Client: Which surface of this Streptomyces SUKH-3 domain protein does my 64-residue minibinder cover?

The target: MTSSPHRNKDEKAVSPQLTHEEIETRLRAAGWQPGRDAGAEAAELMRATTAGLAARGCSATPSPAAVAFLREFALLDLERPFGERTEHCVFAARFFSEGDAEAIKELSDDLRQPLFPVAFERIENGVVLIDPLDRFFYTHWSGPYYLGHGKYEVLSSLLTGAHEDAEEFFV

The starting binder: MRLSEEELLEIFLSSPPLRKFLERRRRRRSRDDDDDDDFISLEEFEELFEMYVEYHREYEEEEQ

Modelled complex:
Amino acid sequence: MTSSPHRNKDEKAVSPQLTHEEIETRLRAAGWQPGRDAGAEAAELMRATTAGLAARGCSATPSPAAVAFLREFALLDLERPFGERTEHCVFAARFFSEGDAEAIKELSDDLRQPLFPVAFERIENGVVLIDPLDRFFYTHWSGPYYLGHGKYEVLSSLLTGAHEDAEEFFV
Amino acid sequence: MRLSEEELLEIFLSSPPLRKFLERRRRRRSRDDDDDDDFISLEEFEELFEMYVEYHREYEEEEQ
Repeated sequence: MTSSPHRNKDEKAVSPQLTHEEIETRLRAAGWQPGRDAGAEAAELMRATTAGLAARGCSATPSPAAVAFLREFALLDLERPFGERTEHCVFAARFFSEGDAEAIKELSDDLRQPLFPVAFERIENGVVLIDPLDRFFYTHWSGPYYLGHGKYEVLSSLLTGAHEDAEEFFV
Repeated sequence: MRLSEEELLEIFLSSPPLRKFLERRRRRRSRDDDDDDDFISLEEFEELFEMYVEYHREYEEEEQ
């Protein structure tokens, strides 16, 4: 499936590289099952995330989209190849550098939407964020990126390393 | 905690967000010739590598 017709310039929002079945296979390997609800662990995680941001002067409250996402995925660890290493995306982001907090605030201002952290990548140190419109973004030292709309698009992006420009969404 | 320069270079070269960043910069800078997305100038490499190393060290200090 790698045939390449000539390319258009329309960098679409995420073009998922994995099917739902492929994603669910990877999720089950990480301990997920349909109907998963991390319950109190997700609530405790969201409190810790909020406290971690507050320590950096950032106020954040999880939207209904953030709550739903974290109830399903909190504390899971998704792996992907990263050169000769393995990257880990963990759906638990509690500690934020001053640079993370600044990047999150700037991105939130550009989007005119509040953002809530939902994952952290261990090698890249990137932070995955969700807005109230179920759109996923990613902060990194090289700038912000867009990871998709809805859980299947963001999961495909995290499992394959796909990143898109976030500027298309700035208001 | 301390990574060799070779290990840092390997991580840097494997980074998907950095690859997208470089693609975006090249699209904005020039369109008069075929750009080969696989090439990075020595200047670009040195600048980005220094930024990556500084960020990595800052993060490790704050993770304590």

Consultant: It covers a patch of loops and strands. Binder helix 1 lies against target F82, R85 and I123, helix 2 against Y145, H163 and D165, and helix 3 against N125, F120 and F95. All three helices reach target W141. Every structure and binding change here is a computer prediction, not an observation.

Client: Each step changes the best binder so far, the parent. Would E10→R/F12→E/M51→Y hurt how it sticks?

Consultant: Yes, it's predicted to hurt. In the parent, E10 grazes target E84 and R85, while F12 and M51 rest on target W141. The variant has no reliable placement, so I can only infer that a charged glutamate is a poor substitute for phenylalanine beside that tryptophan.

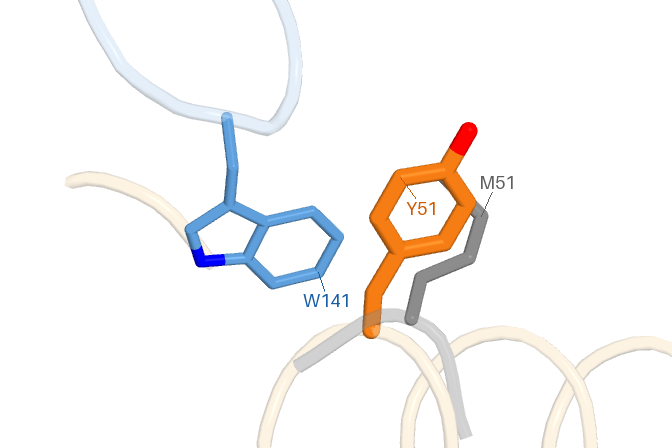
M51→Y near target W141, overlaid on the parent's pose, with the old side chain gray, the new one orange and the target blue. Only one of the repeated predictions is pictured each time, with dashes for its possible hydrogen bonds; the text goes by what most predictions agree on, which may be fewer bonds.

Client: Is it correct that R28→G/Y59→F outperforms the parent?

Consultant: No, it's predicted to underperform, and its pose is uncertain. Glycine gives up R28's salt bridge to target E167 and tends to destabilize helices. Phenylalanine removes the hydroxyl from Y59, which lies against target F120 and N125. Either could be responsible.

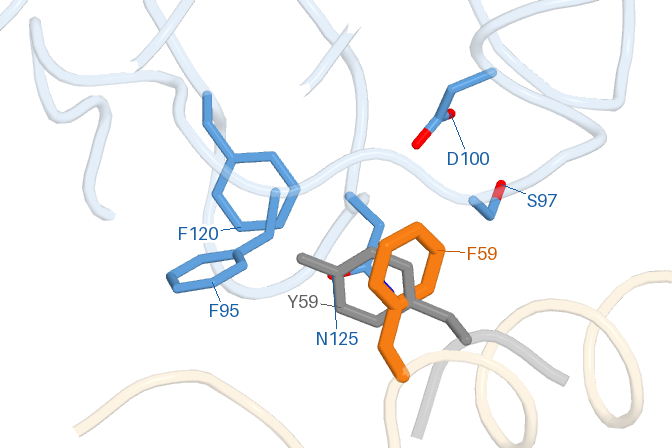
Y59→F with target F95, S97, D100, F120 and N125.

Client: Does F21→L/R28→A/Y55→W bind less or more avidly?

Consultant: About equally, in the prediction. Leucine keeps F21's contact with target S142, while alanine loses the E167 bridge. Tryptophan trades Y55's hydrogen bond to the target N125 backbone for packing on G99, D100 and H140, still touching W141. Binder H56 gains a hydrogen bond to N125, so gains may offset losses.

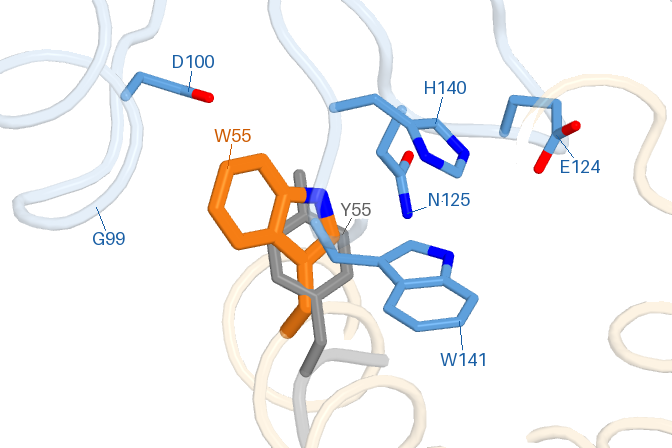
Y55→W with target G99, D100, N125, H140 and W141.

Client: Is E7→Q/E62→Y/E63→V worse at binding?

Consultant: No, they're predicted to be comparable. It gives up salt bridges from E7 to target R85 and from E62 to target R56; E63 has no stable contact to lose. Without a trustworthy pose, I can't say whether anything compensates.

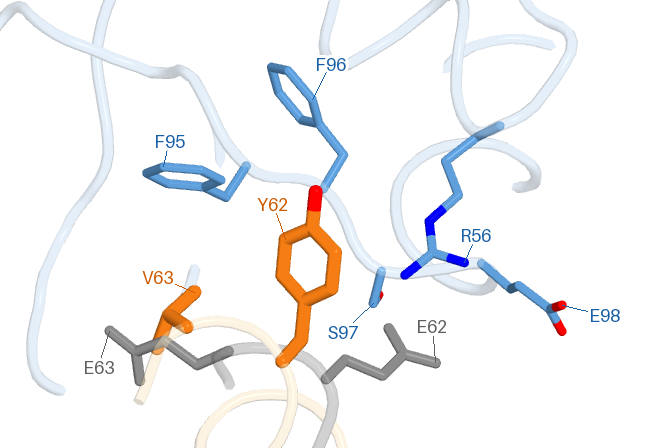
E62→Y/E63→V with target R56, F95, F96, S97 and E98.

Client: Would R28→K/Y59→E/E62→A lose grip?

Consultant: Yes, its predicted grip loosens, with no dependable pose. Lysine shortens the reach toward target E167, alanine cannot pair with target R56, and glutamate replaces the ring against target F120 with a charge.

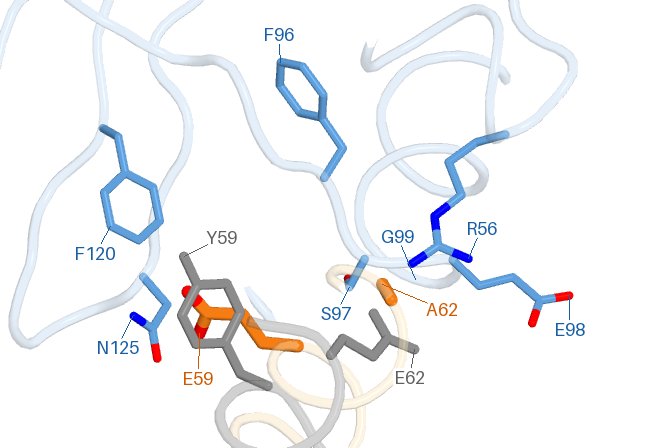
Y59→E/E62→A overlaid on the parent's pose, with target R56, F96, F120 and N125.

Client: Does S14→M/R24→Y weaken or strengthen the association?

Consultant: The prediction is that it weakens it. S14 touches target F82, and R24 forms a salt bridge with target D165. Tyrosine cannot supply that positive charge, a plausible cost, though the new pose is unresolved.

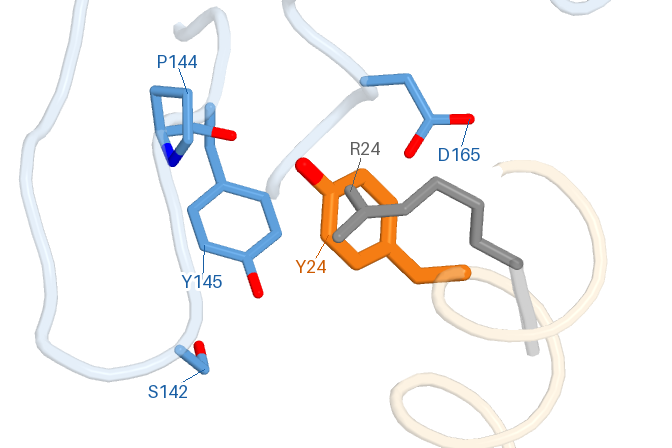
R24→Y overlaid on the parent's pose, with target S142, P144, Y145 and D165.

Client: Would S15→D/Y59→E hurt binding?

Consultant: Yes, it's expected to, and the placement is again uncertain. S15, in the loop after helix 1, hydrogen-bonds to target E124, which would likely repel an aspartate. Glutamate at 59 now features in two setbacks, though never alone.

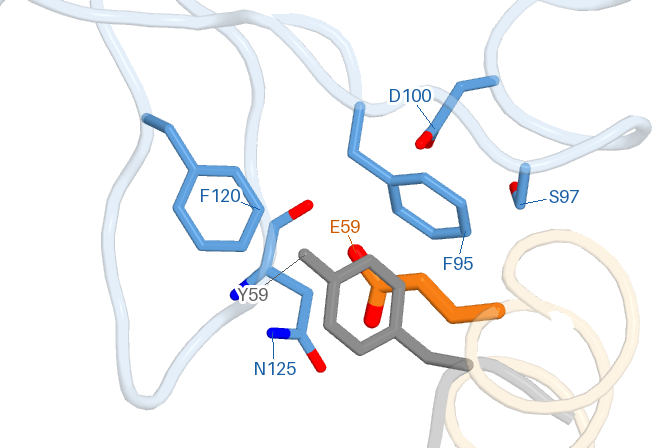
Y59→E overlaid on the parent's pose, with target F95, D100, F120 and N125.

Client: Is it correct that P17→L/Y59→Q outperforms the parent?

Consultant: Correct, it's predicted to, and it becomes the parent. Leucine, early in helix 2, keeps proline's packing on target H140, Y145 and H163, but loses E124, Y138 and a backbone hydrogen bond to Y145. Glutamine leaves target F120 and N125 to touch R94 and hydrogen-bond to the F95 backbone. Binder F21 also reaches target W141. Leucine's flexible hydrocarbon may fit those rings better, but neither change is isolated.

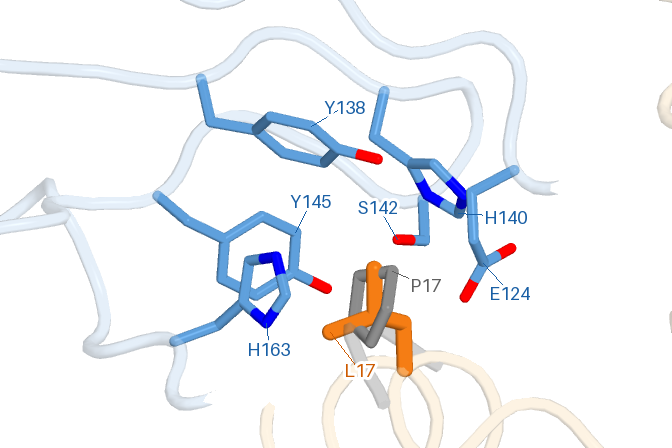
P17→L with target E124, Y138, H140, Y145 and H163.

Client: Does I11→Y/S15→F/Q59→N bind less or more avidly?

Consultant: Far less avidly, by prediction, and with no settled pose. I11 nestles against target F82, R85 and I123, where tyrosine may be too bulky. Phenylalanine cannot make S15's hydrogen bond to target E124, and asparagine may fall short of the F95 backbone.

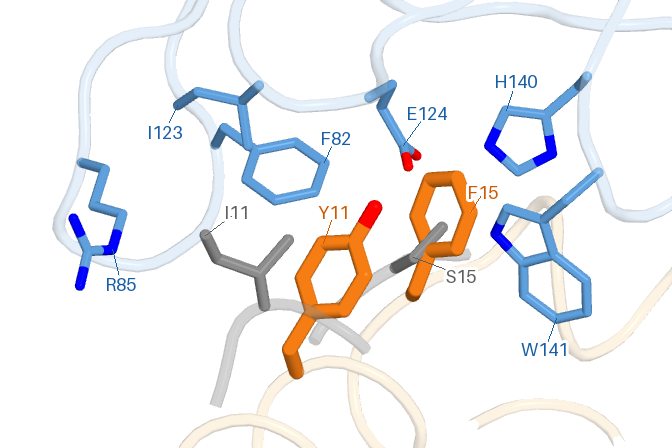
I11→Y/S15→F overlaid on the parent's pose, with target F82, R85, I123 and E124.

Client: Is E7→R/K20→L worse at binding?

Consultant: No, they're comparable in the model. E7 only brushes target R85 in this parent, and arginine puts a like charge near it. Leucine loses K20's hydrogen bond to the target H163 backbone but still packs on Y145 and H163, suggesting that lysine's hydrocarbon stem does useful work.

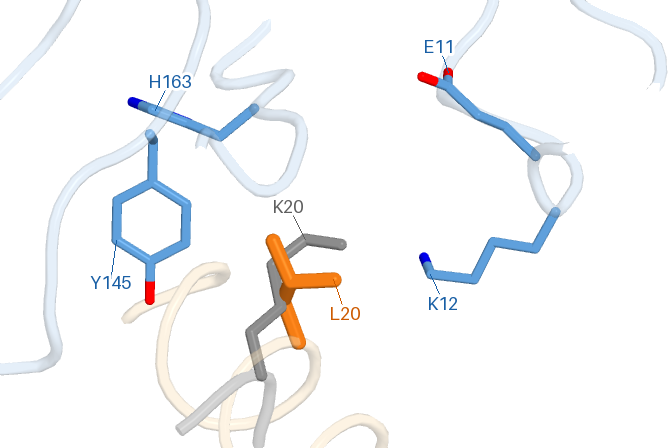
K20→L with target E11, K12, Y145 and H163.

Client: Would Y52→M/E62→A/E63→Q lose grip?

Consultant: No, its predicted grip tightens greatly, making it the new parent. Methionine stays on target W141, as tyrosine does. Alanine gives up the bridge to target R56 and settles on F96 and S97, while glutamine packs on target F95 and F120, where E63 only skims F95. Removing two charges may let the end of helix 3 sit against this aromatic patch. E62→A also appears in an earlier losing set, so its companions seem to matter.

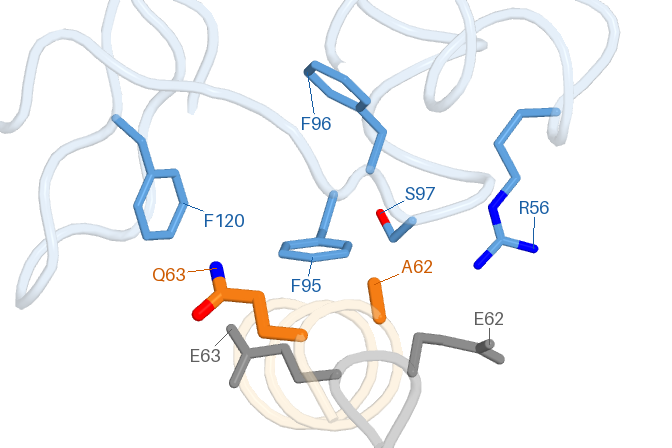
E62→A/E63→Q with target R56, F95, F96, S97 and F120.

Client: Does L3→R/L48→I/M52→S weaken or strengthen the association?

Consultant: It's predicted to strengthen it, so all three carry forward. Isoleucine and serine both keep touching target W141. Position 3, previously without a lasting contact, now puts a like charge near target R85, which hardly explains a gain. Elsewhere, binder F21 regains W141, R24 hydrogen-bonds to target Y145, and H56 packs on target E124. A subtle reseating may be responsible.

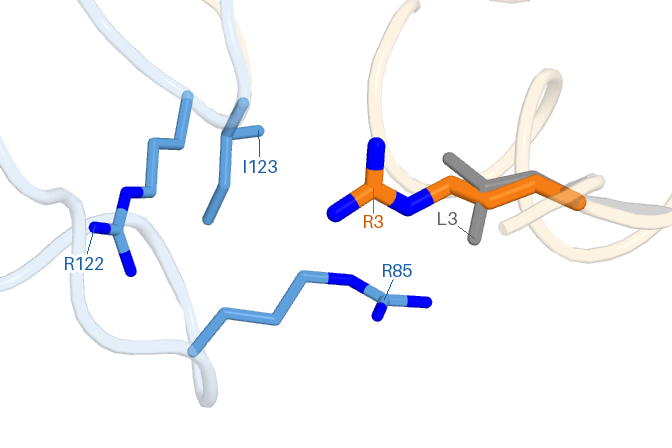
L3→R with target R85, R122 and I123.

Client: Would E10→Q/L17→Y/I48→R hurt binding?

Consultant: Yes, it's predicted to hurt badly. Glutamine loses the salt bridge E10 now makes with target R85, and arginine brings a charge against target W141. Tyrosine adds contacts with target E124 and Y138 and a backbone hydrogen bond to Y145, much as the original proline has. Touching more residues need not mean fitting better.

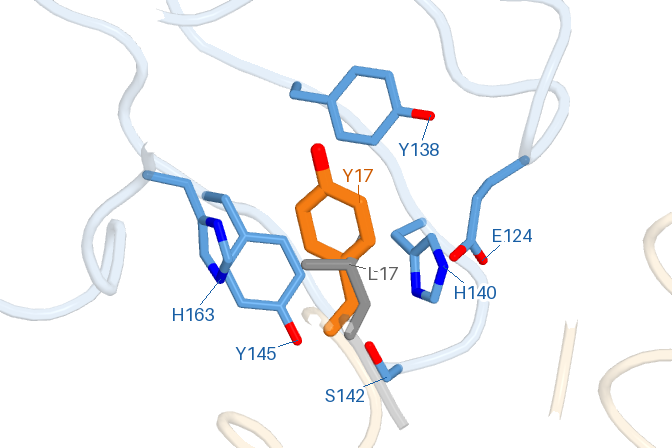
L17→Y with target E124, Y138, H140, Y145 and H163.

Client: Is it correct that E58→K/Q59→T outperforms the parent?

Consultant: No, predicted performance is on par. Position 58 only grazes target S97 with either charge. Q59, which in this parent hydrogen-bonds to target D100 and touches N125, gives way to a threonine packing on F120 and N125. That may be an even trade.

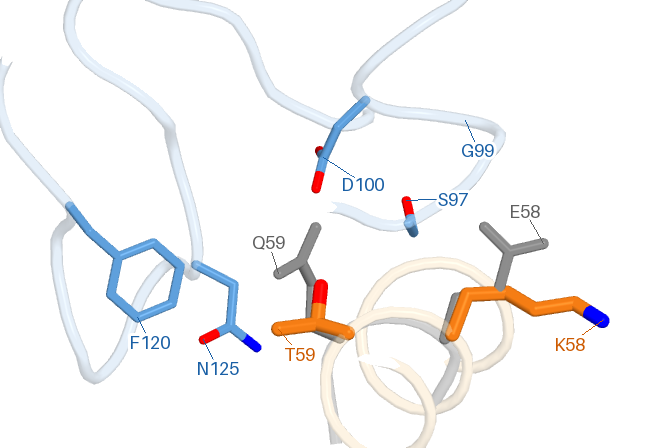
E58→K/Q59→T with target S97, G99, D100, F120 and N125.

Client: Does E7→A/L18→R/R24→D bind less or more avidly?

Consultant: Much less avidly, the model says, with no convincing pose. E7 and L18 make only glancing contact with target R85 and W141, respectively. R24, however, bridges to target D165 and hydrogen-bonds to Y145 and the S142 backbone. Aspartate would face D165 with a like charge, though arginine at 18 could also disturb the binder's own packing.

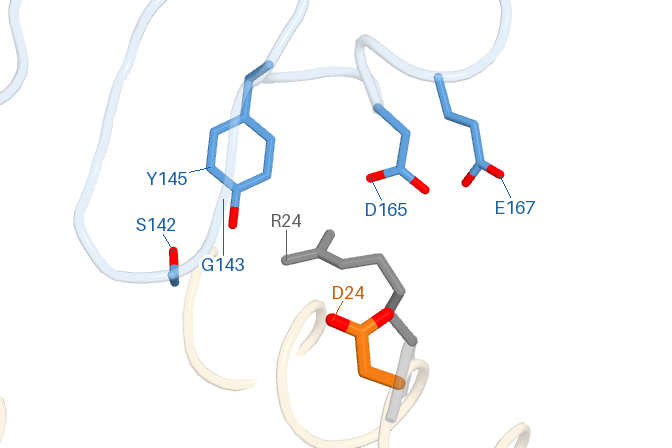
R24→D overlaid on the parent's pose, with target S142, Y145, D165 and E167.

Client: Is S15→V/Y55→H worse at binding?

Consultant: Yes, far worse in the prediction. Valine still touches target E124 but loses serine's hydrogen bond to it and the contact with F82. Histidine hydrogen-bonds to the target E124 and N125 backbones and stays on W141, yet loses H140. The missing hydroxyl at 15, the smaller ring at 55, or both could be the cost.

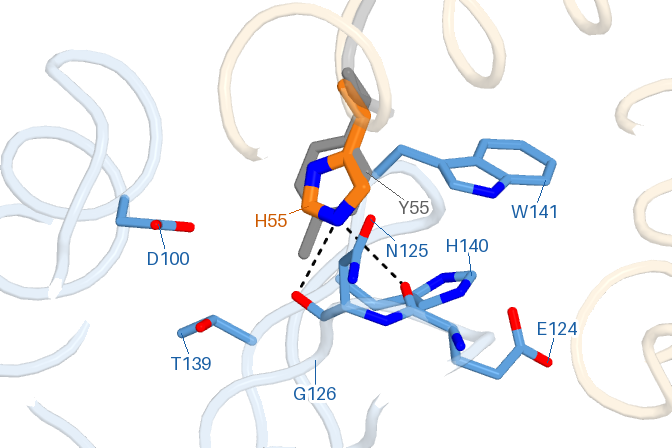
Y55→H with target E124, N125, H140 and W141.

Client: Would F12→W/F21→K/A62→K lose grip?

Consultant: Yes, its predicted grip loosens sharply. Tryptophan at 12 stays on target W141, but lysine at 21 loses it, keeping only S142. Lysine at 62 gains a salt bridge to target D100 and a hydrogen bond to the F95 backbone. These apparently cannot make up for the lost ring at 21, or perhaps for crowding at 12 or 62.

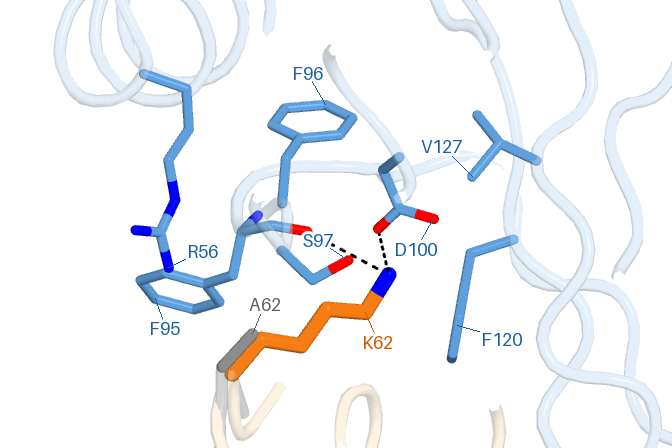
A62→K with target F95, F96, S97 and D100.

Client: Does F21→H/S52→P/H56→Q weaken or strengthen the association?

Consultant: It's predicted to weaken it. Histidine at 21 keeps target W141 and S142, and proline keeps W141. Glutamine retains H56's hydrogen bond to target N125 but loses its packing on E124 and N125. With contacts so similar, proline straining helix 3 or a more polar ring at 21 may also matter.

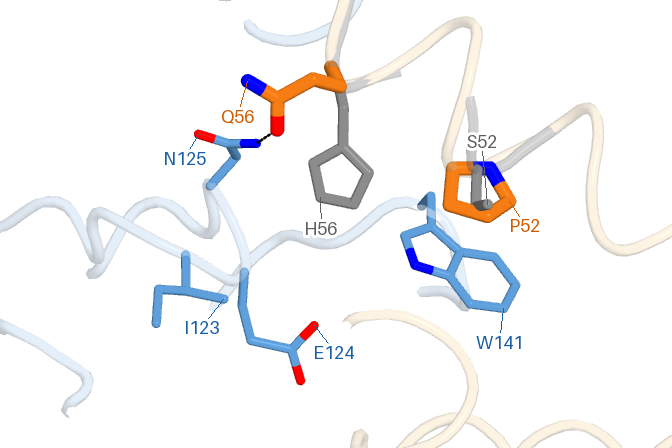
S52→P/H56→Q with target I123, E124, N125 and W141.

Client: Would E58→M/Q63→N hurt binding?

Consultant: No, the prediction shows no real effect. Methionine packs on target S97, which E58 only brushes, while the shorter asparagine nearly loses Q63's contact with target F95. These small shifts may cancel.

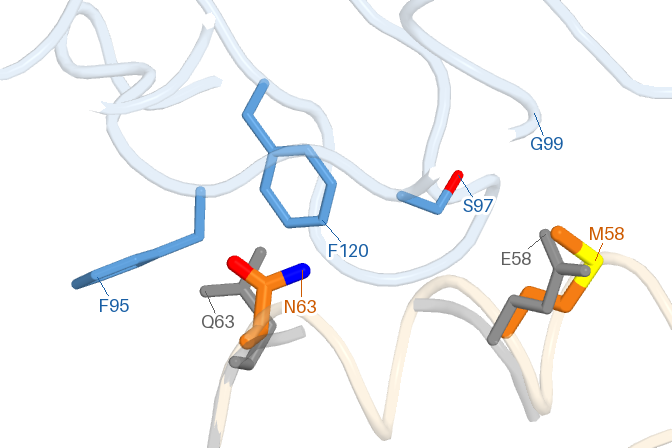
E58→M/Q63→N with target F95, S97, G99 and F120.

Client: Which design comes out best overall?

Consultant: The one carrying L3→R/P17→L/L48→I/Y52→S/Y59→Q/E62→A/E63→Q. It is predicted to bind far better than the start, with a confidently modelled interface.

Its sequence: MRRSEEELLEIFLSSPLLRKFLERRRRRRSRDDDDDDDFISLEEFEEIFEMSVEYHREQEEAQQ

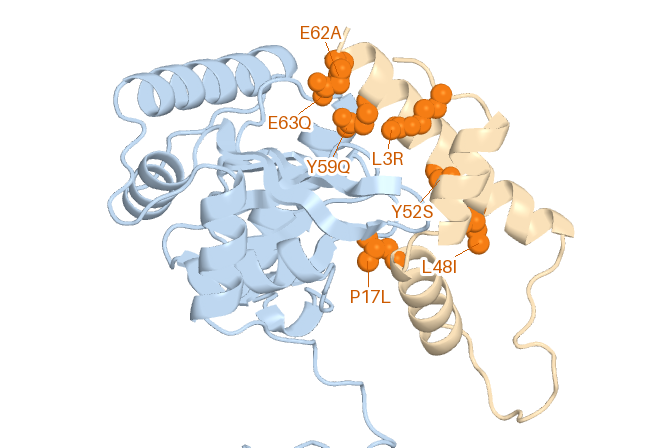
The final complex, with the target pale blue, the binder pale orange and side chains that differ from the start as orange spheres.

Client: What does this target want from a binder?

Consultant: The predictions favor uncharged packing around target W141, supplied by binder F12, F21, I48, S52 and a large aromatic at 55. They favor I11 against target F82 and I123, a small hydrogen-bonding serine at 15 facing E124, and L17 with a long side chain at 20 against Y145 and H163. Binder R24 pairs with target D165, E10 with R85, and H56 lies on E124 and N125. The end of helix 3 does best with neutral residues: glutamine or threonine at 59, alanine at 62, and glutamine or asparagine at 63. Positions 7 and 58 appear tolerant.

They disfavor new charges around target W141, losing the serine at 15 or the arginine at 24, glutamate at 59, and proline within helix 3. Because every step combines changes, each of these preferences remains an inference.